# Antibody Fv variants against a Bacteroidota DUF4907 domain-containing protein

Target sequence: MKQQTLFFIILIVTSTSIFKLYNNTNHNYSLKTFKVNNGWGYSIYKKEKLIIKQEIIPSIQSKRSFTTEKEAVVIAKLMIEKLKNNKIPSISYKELQLNGINL

Starting Fv: VH: EVQLVQSGAEVKKPGSSVKVSCKASGGSFESVLISWVRQAPGQGLEWMGGIFPVLGITNYAQKFQGRVTITADESTSTAYMELSSLRSEDTAVYYCARLSLNISKNPAPSWGQGTLVTVSS VL: NFMLTQPHSVSESPGKTVTISCTRSSGDIREQFVYWYQQRPGSAPTTVIYRGTNRPSGVPDRFSGSIDSSSNSASLTISGLKTEDEADYYCQSWDSDAEQWVFGGGTKLTVL

Predicted complex (target, then binder):
Amino acid sequence: MKQQTLFFIILIVTSTSIFKLYNNTNHNYSLKTFKVNNGWGYSIYKKEKLIIKQEIIPSIQSKRSFTTEKEAVVIAKLMIEKLKNNKIPSISYKELQLNGINL
Amino acid sequence: EVQLVQSGAEVKKPGSSVKVSCKASGGSFESVLISWVRQAPGQGLEWMGGIFPVLGITNYAQKFQGRVTITADESTSTAYMELSSLRSEDTAVYYCARLSLNISKNPAPSWGQGTLVTVSS
Amino acid sequence: NFMLTQPHSVSESPGKTVTISCTRSSGDIREQFVYWYQQRPGSAPTTVIYRGTNRPSGVPDRFSGSIDSSSNSASLTISGLKTEDEADYYCQSWDSDAEQWVFGGGTKLTVL
Repeated sequence: MKQQTLFFIILIVTSTSIFKLYNNTNHNYSLKTFKVNNGWGYSIYKKEKLIIKQEIIPSIQSKRSFTTEKEAVVIAKLMIEKLKNNKIPSISYKELQLNGINL
Repeated sequence: EVQLVQSGAEVKKPGSSVKVSCKASGGSFESVLISWVRQAPGQGLEWMGGIFPVLGITNYAQKFQGRVTITADESTSTAYMELSSLRSEDTAVYYCARLSLNISKNPAPSWGQGTLVTVSS
Repeated sequence: NFMLTQPHSVSESPGKTVTISCTRSSGDIREQFVYWYQQRPGSAPTTVIYRGTNRPSGVPDRFSGSIDSSSNSASLTISGLKTEDEADYYCQSWDSDAEQWVFGGGTKLTVL
């Protein structure tokens, strides 16, 4: 288990509620994905200021990037949801499993 | 390697407050967490709270809720821990620790040198 | 909320191998990374293992970390013991439900 999992929170919302939350609070947040050697990473910005850059999958033993861009986006959005709720930004191993990340 | 330099030792009276600083050199506060940990004489390590400095998001151990305030100044790469209503049992060495969320840079947590706070009448 | 339990003390002779355990009381040890810190008398802690099994630069390869899911524990193993390894050792993890760091109680290693 990695120290990065310090920021573990699970937030599950219906698709309609996610859209409303995204529109109301994500006004100031954006994400970008990028290619990293054999996979994908993500960056999170608030008002164009970089606040989180993640080049590897958090909370797993191997030093491995996300297999697909979709996986990176899913986890980046979960991270943004935590930030919107004033939570320490962390992703646990269980959250990776629940969001279908290839581990 | 990022170095964390803490403010100097302090002697305080019961009922007063102390504010300890922790300056990071050789690194930024993006993708970084700062934690505060104390150690009373002869005792183990005790977590007090932490901060995500770039957004000022904090969390505190329940034992210290209401007495501890953790802040950060991103422009100076400095975190602060303030403990109020000091008692003799608050006599301890106070440490800051820095964890990078982006482990491709500075992968291991770094520790400050510690700040001794002595609370006596 | 979980606790991390370490033996209070361990001892072993120079040149030998010691293993310090860190057992998680509830939930899966793999849920969160385990970190190991060395603290020599009068000094700040230093990280000897991060993310369960990784050594920082400058930490000798005779230090190793492992995870055993069957016993729900992490272990720090120090081979080729030297007198300079005499220190207190702490394991640490994150409790996501309580949103706090959790330290083990510490293990005093004596090299006899």

Binder residues carry H: or L: for the heavy or light chain, and target residues have no prefix. Numbering is sequential along each chain rather than by an antibody scheme.

The site on this DUF4907 protein combines a hydrophobic patch with exposed backbone. In the starting design, H:L33, H:F52, H:L55 and H:I57 cover the patch, made of I51, I52, L83, I88 and P89. H:S31 hydrogen-bonds to the strand backbone at I51 and K53, CDR-H3 meets K53, E55 and I56, and the light chain holds the loop from S59 to Q61.

All structures and binding outcomes here are computed, not measured. Each design is made from the best one so far, called the parent, and its mutations carry forward only if it replaces that parent.

1. The H:F52I + L:R51N variant is predicted to bind neither better nor worse than the parent. In CDR-H2, the phenylalanine lies against I52, L83 and P89, whereas isoleucine meets I88. In CDR-L2, asparagine drops the arginine's hydrogen bond to the I60 backbone. The pose shifts and H:I57 reaches L83, which may offset some of the lost packing. The starting design remains the parent.

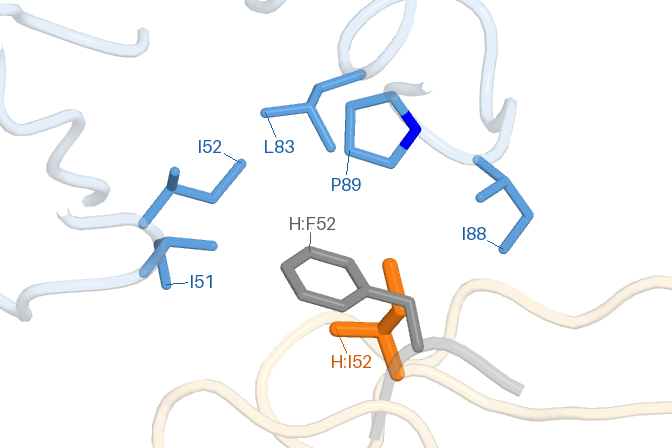
H:F52I, with the old side chain in gray, the new in orange, and target residues including I52, L83, I88 and P89 in blue. Dashes in these pictures mark polar contacts in a single prediction; the text follows the consensus of the predictions, so the two can differ.

2. For H:I103V + L:N54E, predicted affinity rises relative to the parent. Valine keeps the CDR-H3 contact with I56 using one carbon fewer. In CDR-L2, glutamate reaches K63 where asparagine had no lasting partner, so opposite charges may help. The pose also shifts and L:T53 loses its bond to Q61, and neither mutation can be credited alone. This design becomes the parent.

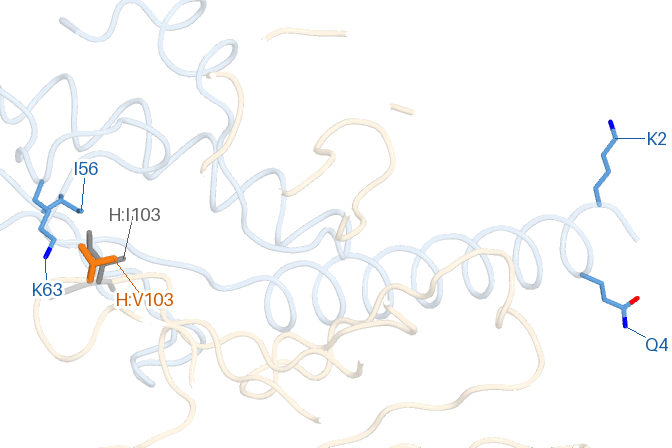
H:I103V, shown with target residues K2, Q4, I56 and K63.

3. The binder with H:I57L + H:N102S is a far weaker predicted hit than the parent. H:I57 spans L83, N86, K87 and I88, but leucine reaches only N86, suggesting that shape matters even between isomers. Serine in CDR-H3 keeps the asparagine's bond to the K53 backbone and meets Q54, but loses the bond to E55. In the shifted pose, H:L55 also leaves L83.

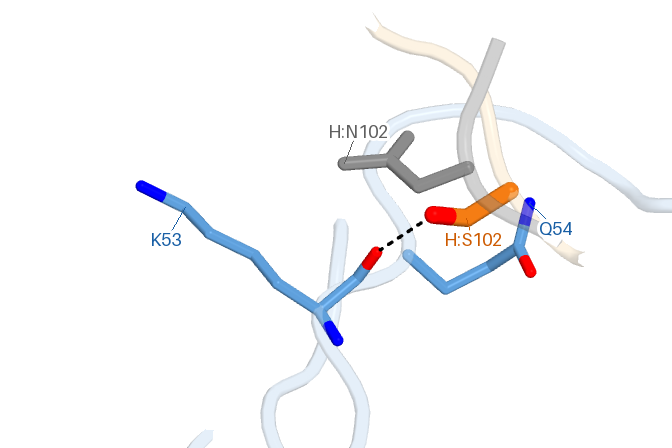
H:N102S beside K53 and Q54, with the parent overlaid on the new pose.

4. H:I57N + L:Q32T is predicted to be binding-neutral. Asparagine gives up L83 and I88 but stays against N86 and K87 and adds a hydrogen bond to the K87 backbone. That bond plausibly makes up for the lost hydrophobic contact. In CDR-L1, the shorter threonine loses the glutamine's bond to S59, with no evident net cost to the pair.

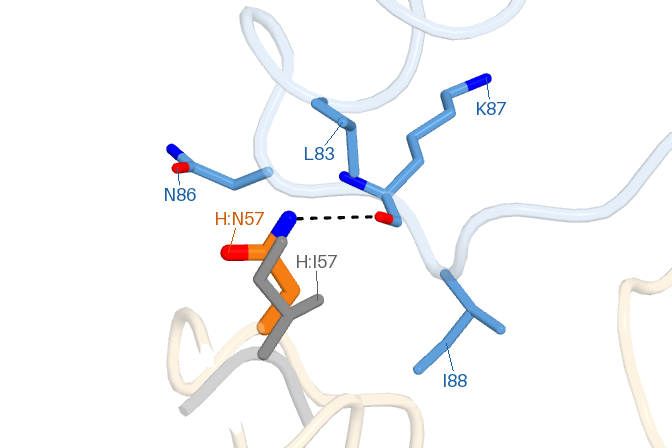
H:I57N, shown with L83, N86, K87 and I88.

5. The L:E31D + L:E54N variant looks about equal to the parent in predicted binding. Aspartate in CDR-L1 loses the contacts with S92 but preserves the bonds to the Y93 and K94 backbone. The restored L:N54 only brushes Q61 and K63. The glutamate's contact with K63 therefore seems dispensable here, unless another change compensates.

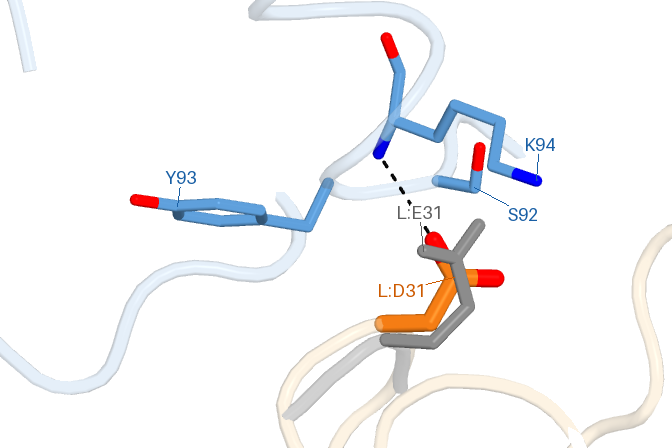
L:E31D, shown with S92, Y93 and K94.

6. For H:N59I + H:N102H + H:S104H + L:R30W, predicted affinity falls sharply. The two histidines remove the CDR-H3 hydrogen bonds to K53 and E55, although H:H104 settles against I56. H:I59 keeps the I88 contact and L:W30 gains Y93. The pose shifts, and H:S31 loses its bond to K53. The added packing appears to be a poor exchange for polar contacts along the strand.

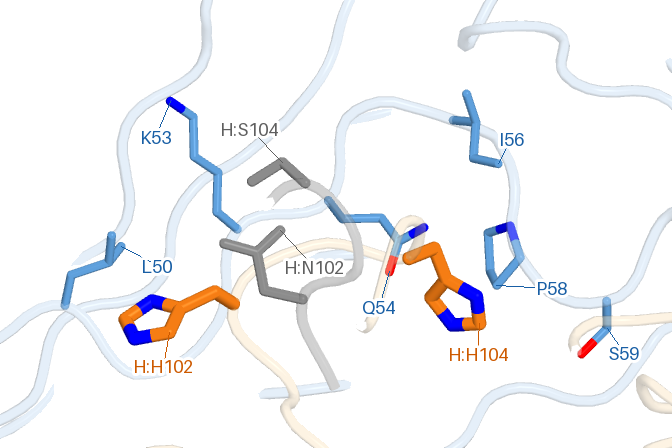
H:N102H + H:S104H near K53, Q54, I56 and P58, with the parent overlaid on the new pose.

7. The binder with H:S31E + H:N59Y is a weaker predicted hit than the parent. Glutamate in CDR-H1 meets I52 and still bonds to K53, but the backbone pairing with I51 disappears. Tyrosine adds bonds to the K87 and I88 backbone. Because H:E30 also leaves L50 and H:F52 leaves I51, a poorer fit along the strand may outweigh those additions.

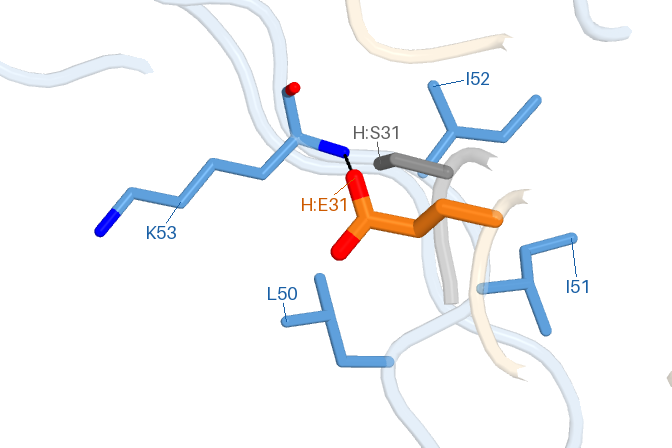
H:S31E, shown with L50, I51, I52 and K53.

8. H:L33D + H:L55G + H:N59Y + H:L101N is a large predicted loss for binding. Three leucines give up their packing: H:L33 against I88 and P89, H:L55 against Y29, I51 and L83, and H:L101 against P89. Their replacements make little or no contact, while H:Y59 stays on I88. Uncovering so much of the hydrophobic patch is a likely cause, along with the loss of both H:S31 bonds to the strand.

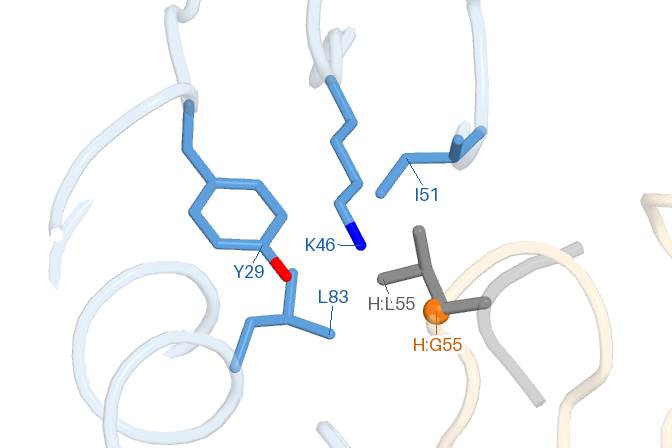
H:L55G, shown with Y29, K46, I51 and L83.

9. The H:N102Y + L:Q32G variant is modelled as a worse binder than the parent. Tyrosine still rests on K53 but lacks the asparagine's bonds to the K53 and E55 backbone. Glycine trades a bond to S59 for one from its own backbone to Q61. L:R51 also releases the I60 and S62 backbone, and new light-chain packing on S90, S92 and Y93 apparently does not compensate.

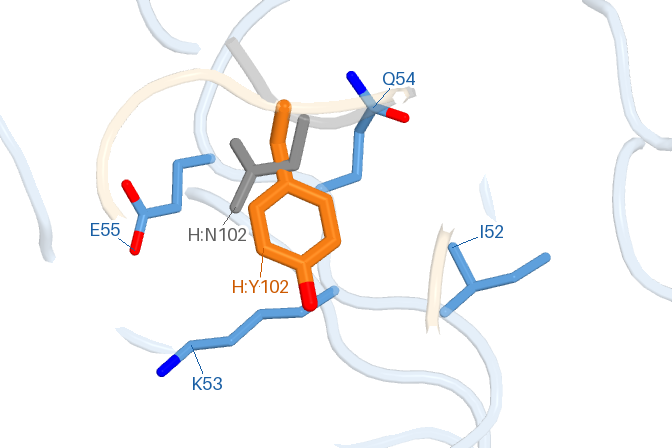
H:N102Y, shown with I52, K53, Q54 and E55.

10. For H:L33F + H:L55W + H:V103F + L:G52R, predicted affinity drops far below the parent's. All four side chains grow, and the three heavy-chain positions already sit against the hydrophobic patch or I56. Crowding is plausible, but the complex cannot be modelled reliably, so there are no new contacts to explain the result.

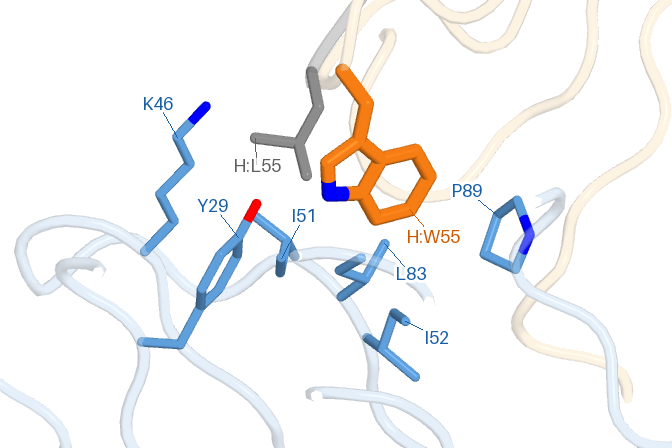
H:L55W, shown with Y29, K46, I51, I52, L83 and P89.

11. The binder with H:F52L + L:R51K is a far weaker predicted hit than the parent. The phenylalanine ring covers I51, I52, L83 and P89, whereas leucine only grazes the patch, and H:L55 and H:I57 lose contacts too. Lysine keeps the arginine's charge but not its bonds to the I60 and S62 backbone. Design 1 tolerates other replacements at both positions, so the cost may depend on how the neighbors resettle.

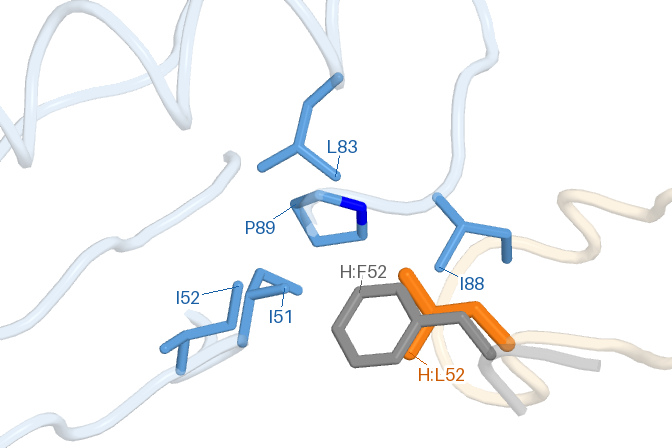
H:F52L, shown with I51, I52, L83, I88 and P89.

12. H:I57L + H:P107V + L:R51M + L:E99M is a predicted loss for binding. As in design 3, H:L57 reaches only N86, while H:L55 leaves L83 and H:N59 leaves I88. L:M51 exchanges hydrogen bonds for packing on I56 and K63, L:M99 gains I88, and H:V107, like the proline, has no stable contact. The repeated CDR-H2 pattern points to the leucine, though no design isolates it.

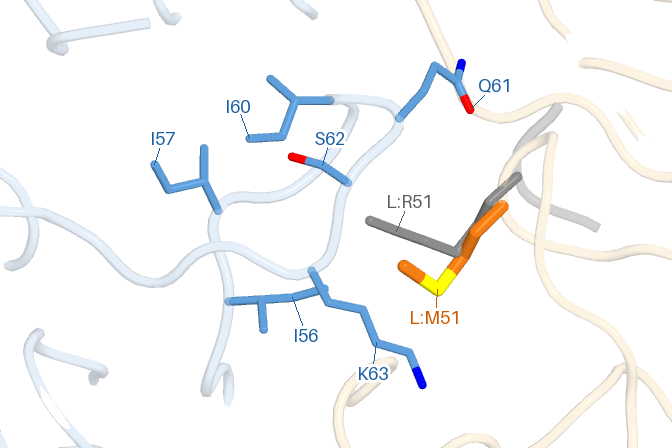
L:R51M, shown with I56, I60, S62 and K63.

13. The H:S31F + H:I57Y variant is predicted to be a much worse binder than the parent. Phenylalanine lies against I51 and I52 but loses both of the serine's bonds to the strand backbone. Tyrosine scarcely reaches N86, and H:F52 comes off I51 and I52. These rings seem too bulky to preserve the fit of the two loops.

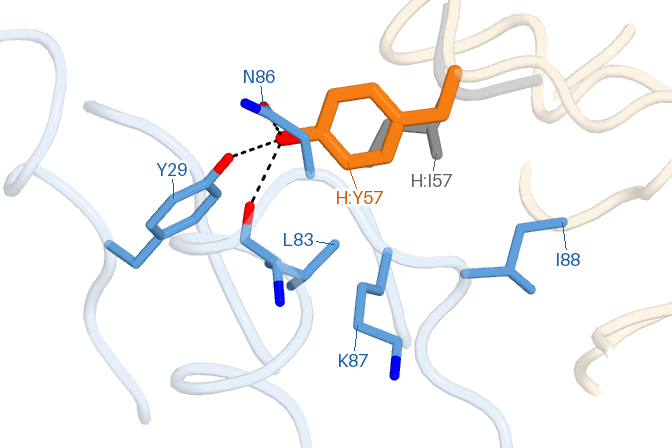
H:I57Y, shown with Y29, L83, N86, K87 and I88.

14. For H:N102F + L:E31D + L:Q32N + L:F33Y, predicted affinity rises. H:F102 gives up hydrogen bonds for hydrophobic packing on I52, M79 and P89, which the tyrosine of design 9 does not achieve. L:Y33 stays against S59 and I60 and now bonds to their backbone. L:D31 keeps the bonds to Y93 and K94, while L:N32 loses the one to S59. Either aromatic mutation could contribute, and all four pass into the new parent.

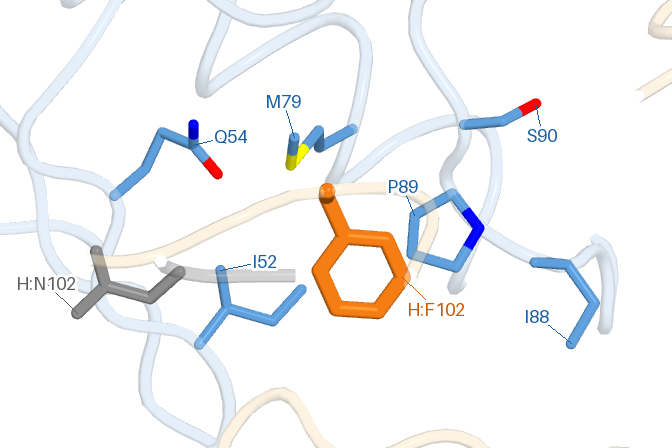
H:N102F near I52, M79, I88 and P89, with the previous parent overlaid on the new pose.

15. The binder with H:F102N + H:V103S is a stronger predicted hit than the parent. The restored asparagine leaves the hydrophobic patch for K53. Where valine bonded through its backbone to Q54, serine pairs backbone to backbone with K53 and makes further bonds to the K53 and E55 backbone. This hold on the strand may outweigh the lost ring packing, although contacts also rearrange around H:S31. This design becomes the parent.

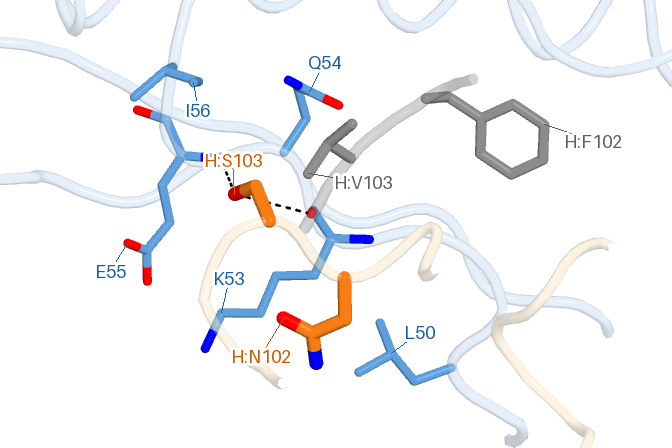
H:F102N + H:V103S near K53, Q54, E55 and I56, with the previous parent overlaid on the new pose.

16. H:L33Y + H:S103K is a large predicted loss for binding. Lysine makes none of the serine's hydrogen bonds and only skims K53 and Q54. A long, positive side chain is probably a poor match beside K53. Tyrosine keeps I88 but loses P89, and H:L101 leaves I52, so weaker cover of the patch may share the blame.

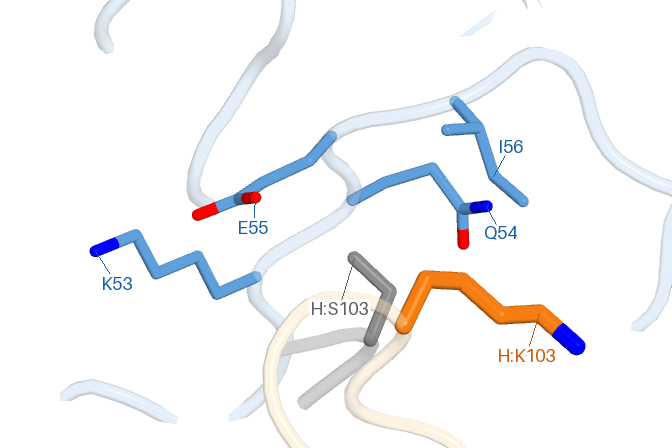
H:S103K, shown with K53, Q54, E55 and I56.

17. The H:S103I + L:N32Q variant is modelled as a worse binder than the parent. Both mutations restore starting residues. Isoleucine rests on Q54 and I56 without the serine's bonds, and H:L101 loses its backbone pairing with K53. Glutamine gains a bond to the I91 backbone and contact with S92, which makes the CDR-H3 change the likelier cause.

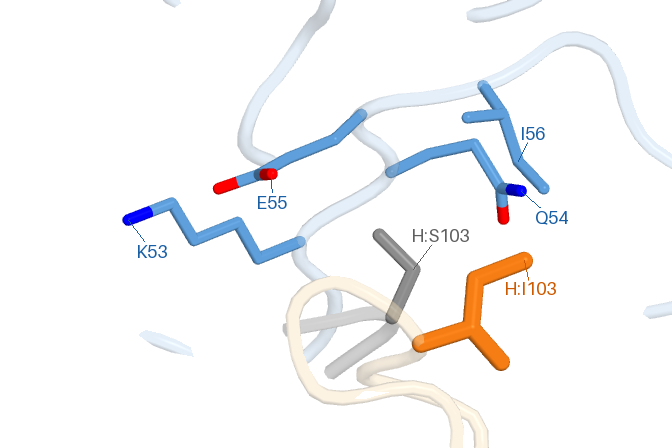
H:S103I, shown with K53, Q54, E55 and I56.

18. For H:E30D + L:D31H + L:R51G + L:E54D, predicted affinity stays level. H:D30 adds a salt bridge to K49, and L:D54 keeps the one to K63. Glycine removes a positive charge near K63 and bonds through its backbone to Q61 and K63. Histidine lies against Y93 but loses the bonds to Y93 and K94. Gains and losses may cancel, and the parent is retained.

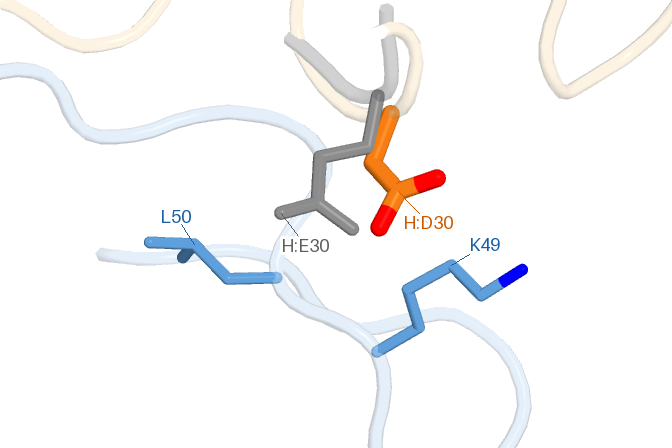
H:E30D, shown with K49 and L50.

The best design overall is design 15: VH: EVQLVQSGAEVKKPGSSVKVSCKASGGSFESVLISWVRQAPGQGLEWMGGIFPVLGITNYAQKFQGRVTITADESTSTAYMELSSLRSEDTAVYYCARLSLNSSKNPAPSWGQGTLVTVSS VL: NFMLTQPHSVSESPGKTVTISCTRSSGDIRDNYVYWYQQRPGSAPTTVIYRGTERPSGVPDRFSGSIDSSSNSASLTISGLKTEDEADYYCQSWDSDAEQWVFGGGTKLTVL

It differs from the start by H:I103S + L:E31D + L:Q32N + L:F33Y + L:N54E. It is predicted to bind far better than the start, and its interface is modelled with confidence.

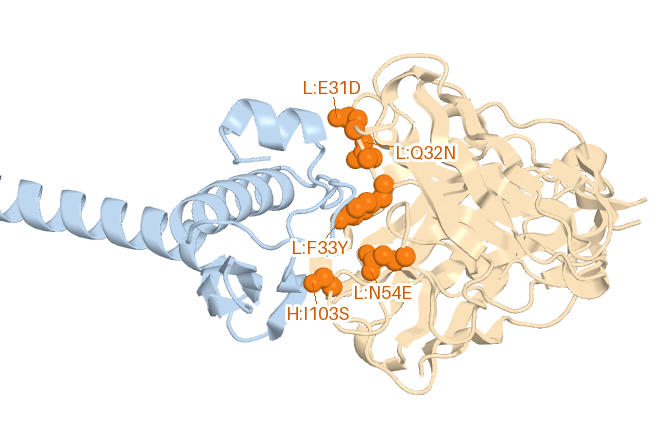
The final complex, with the target in pale blue, the binder in pale orange and side chains that differ from the start as orange spheres.

The predictions favor a binder that covers the hydrophobic patch while hydrogen-bonding to the backbone beside it. Every design changes several residues, so preferences at single positions are inferences. Over the patch, the favored set is H:L33, H:F52, H:L55, H:I57 and H:L101. Asparagine is tolerated in place of H:I57, where it can bond to the K87 backbone. Along the stretch from L50 to E55, small polar side chains are favored, especially H:S31 and H:S103, with H:N102 resting on K53.

On the light chain, the predictions favor L:Y33 bonding to the loop around S59 and an acidic residue such as L:D31 beside Y93 and K94. H:E74, L:E54 and L:E99 pair with K49, K63 and K87 respectively, although no design shows that a salt bridge alone improves predicted binding.

The changes to avoid are those that accompany predicted losses: aromatic or charged replacements for H:S31, H:L33 or H:S103, glycine or tryptophan for H:L55, and leucine or tyrosine for H:I57. Even conservative swaps over the patch, such as H:F52L, deserve caution, because neighboring residues can lose their contacts as well.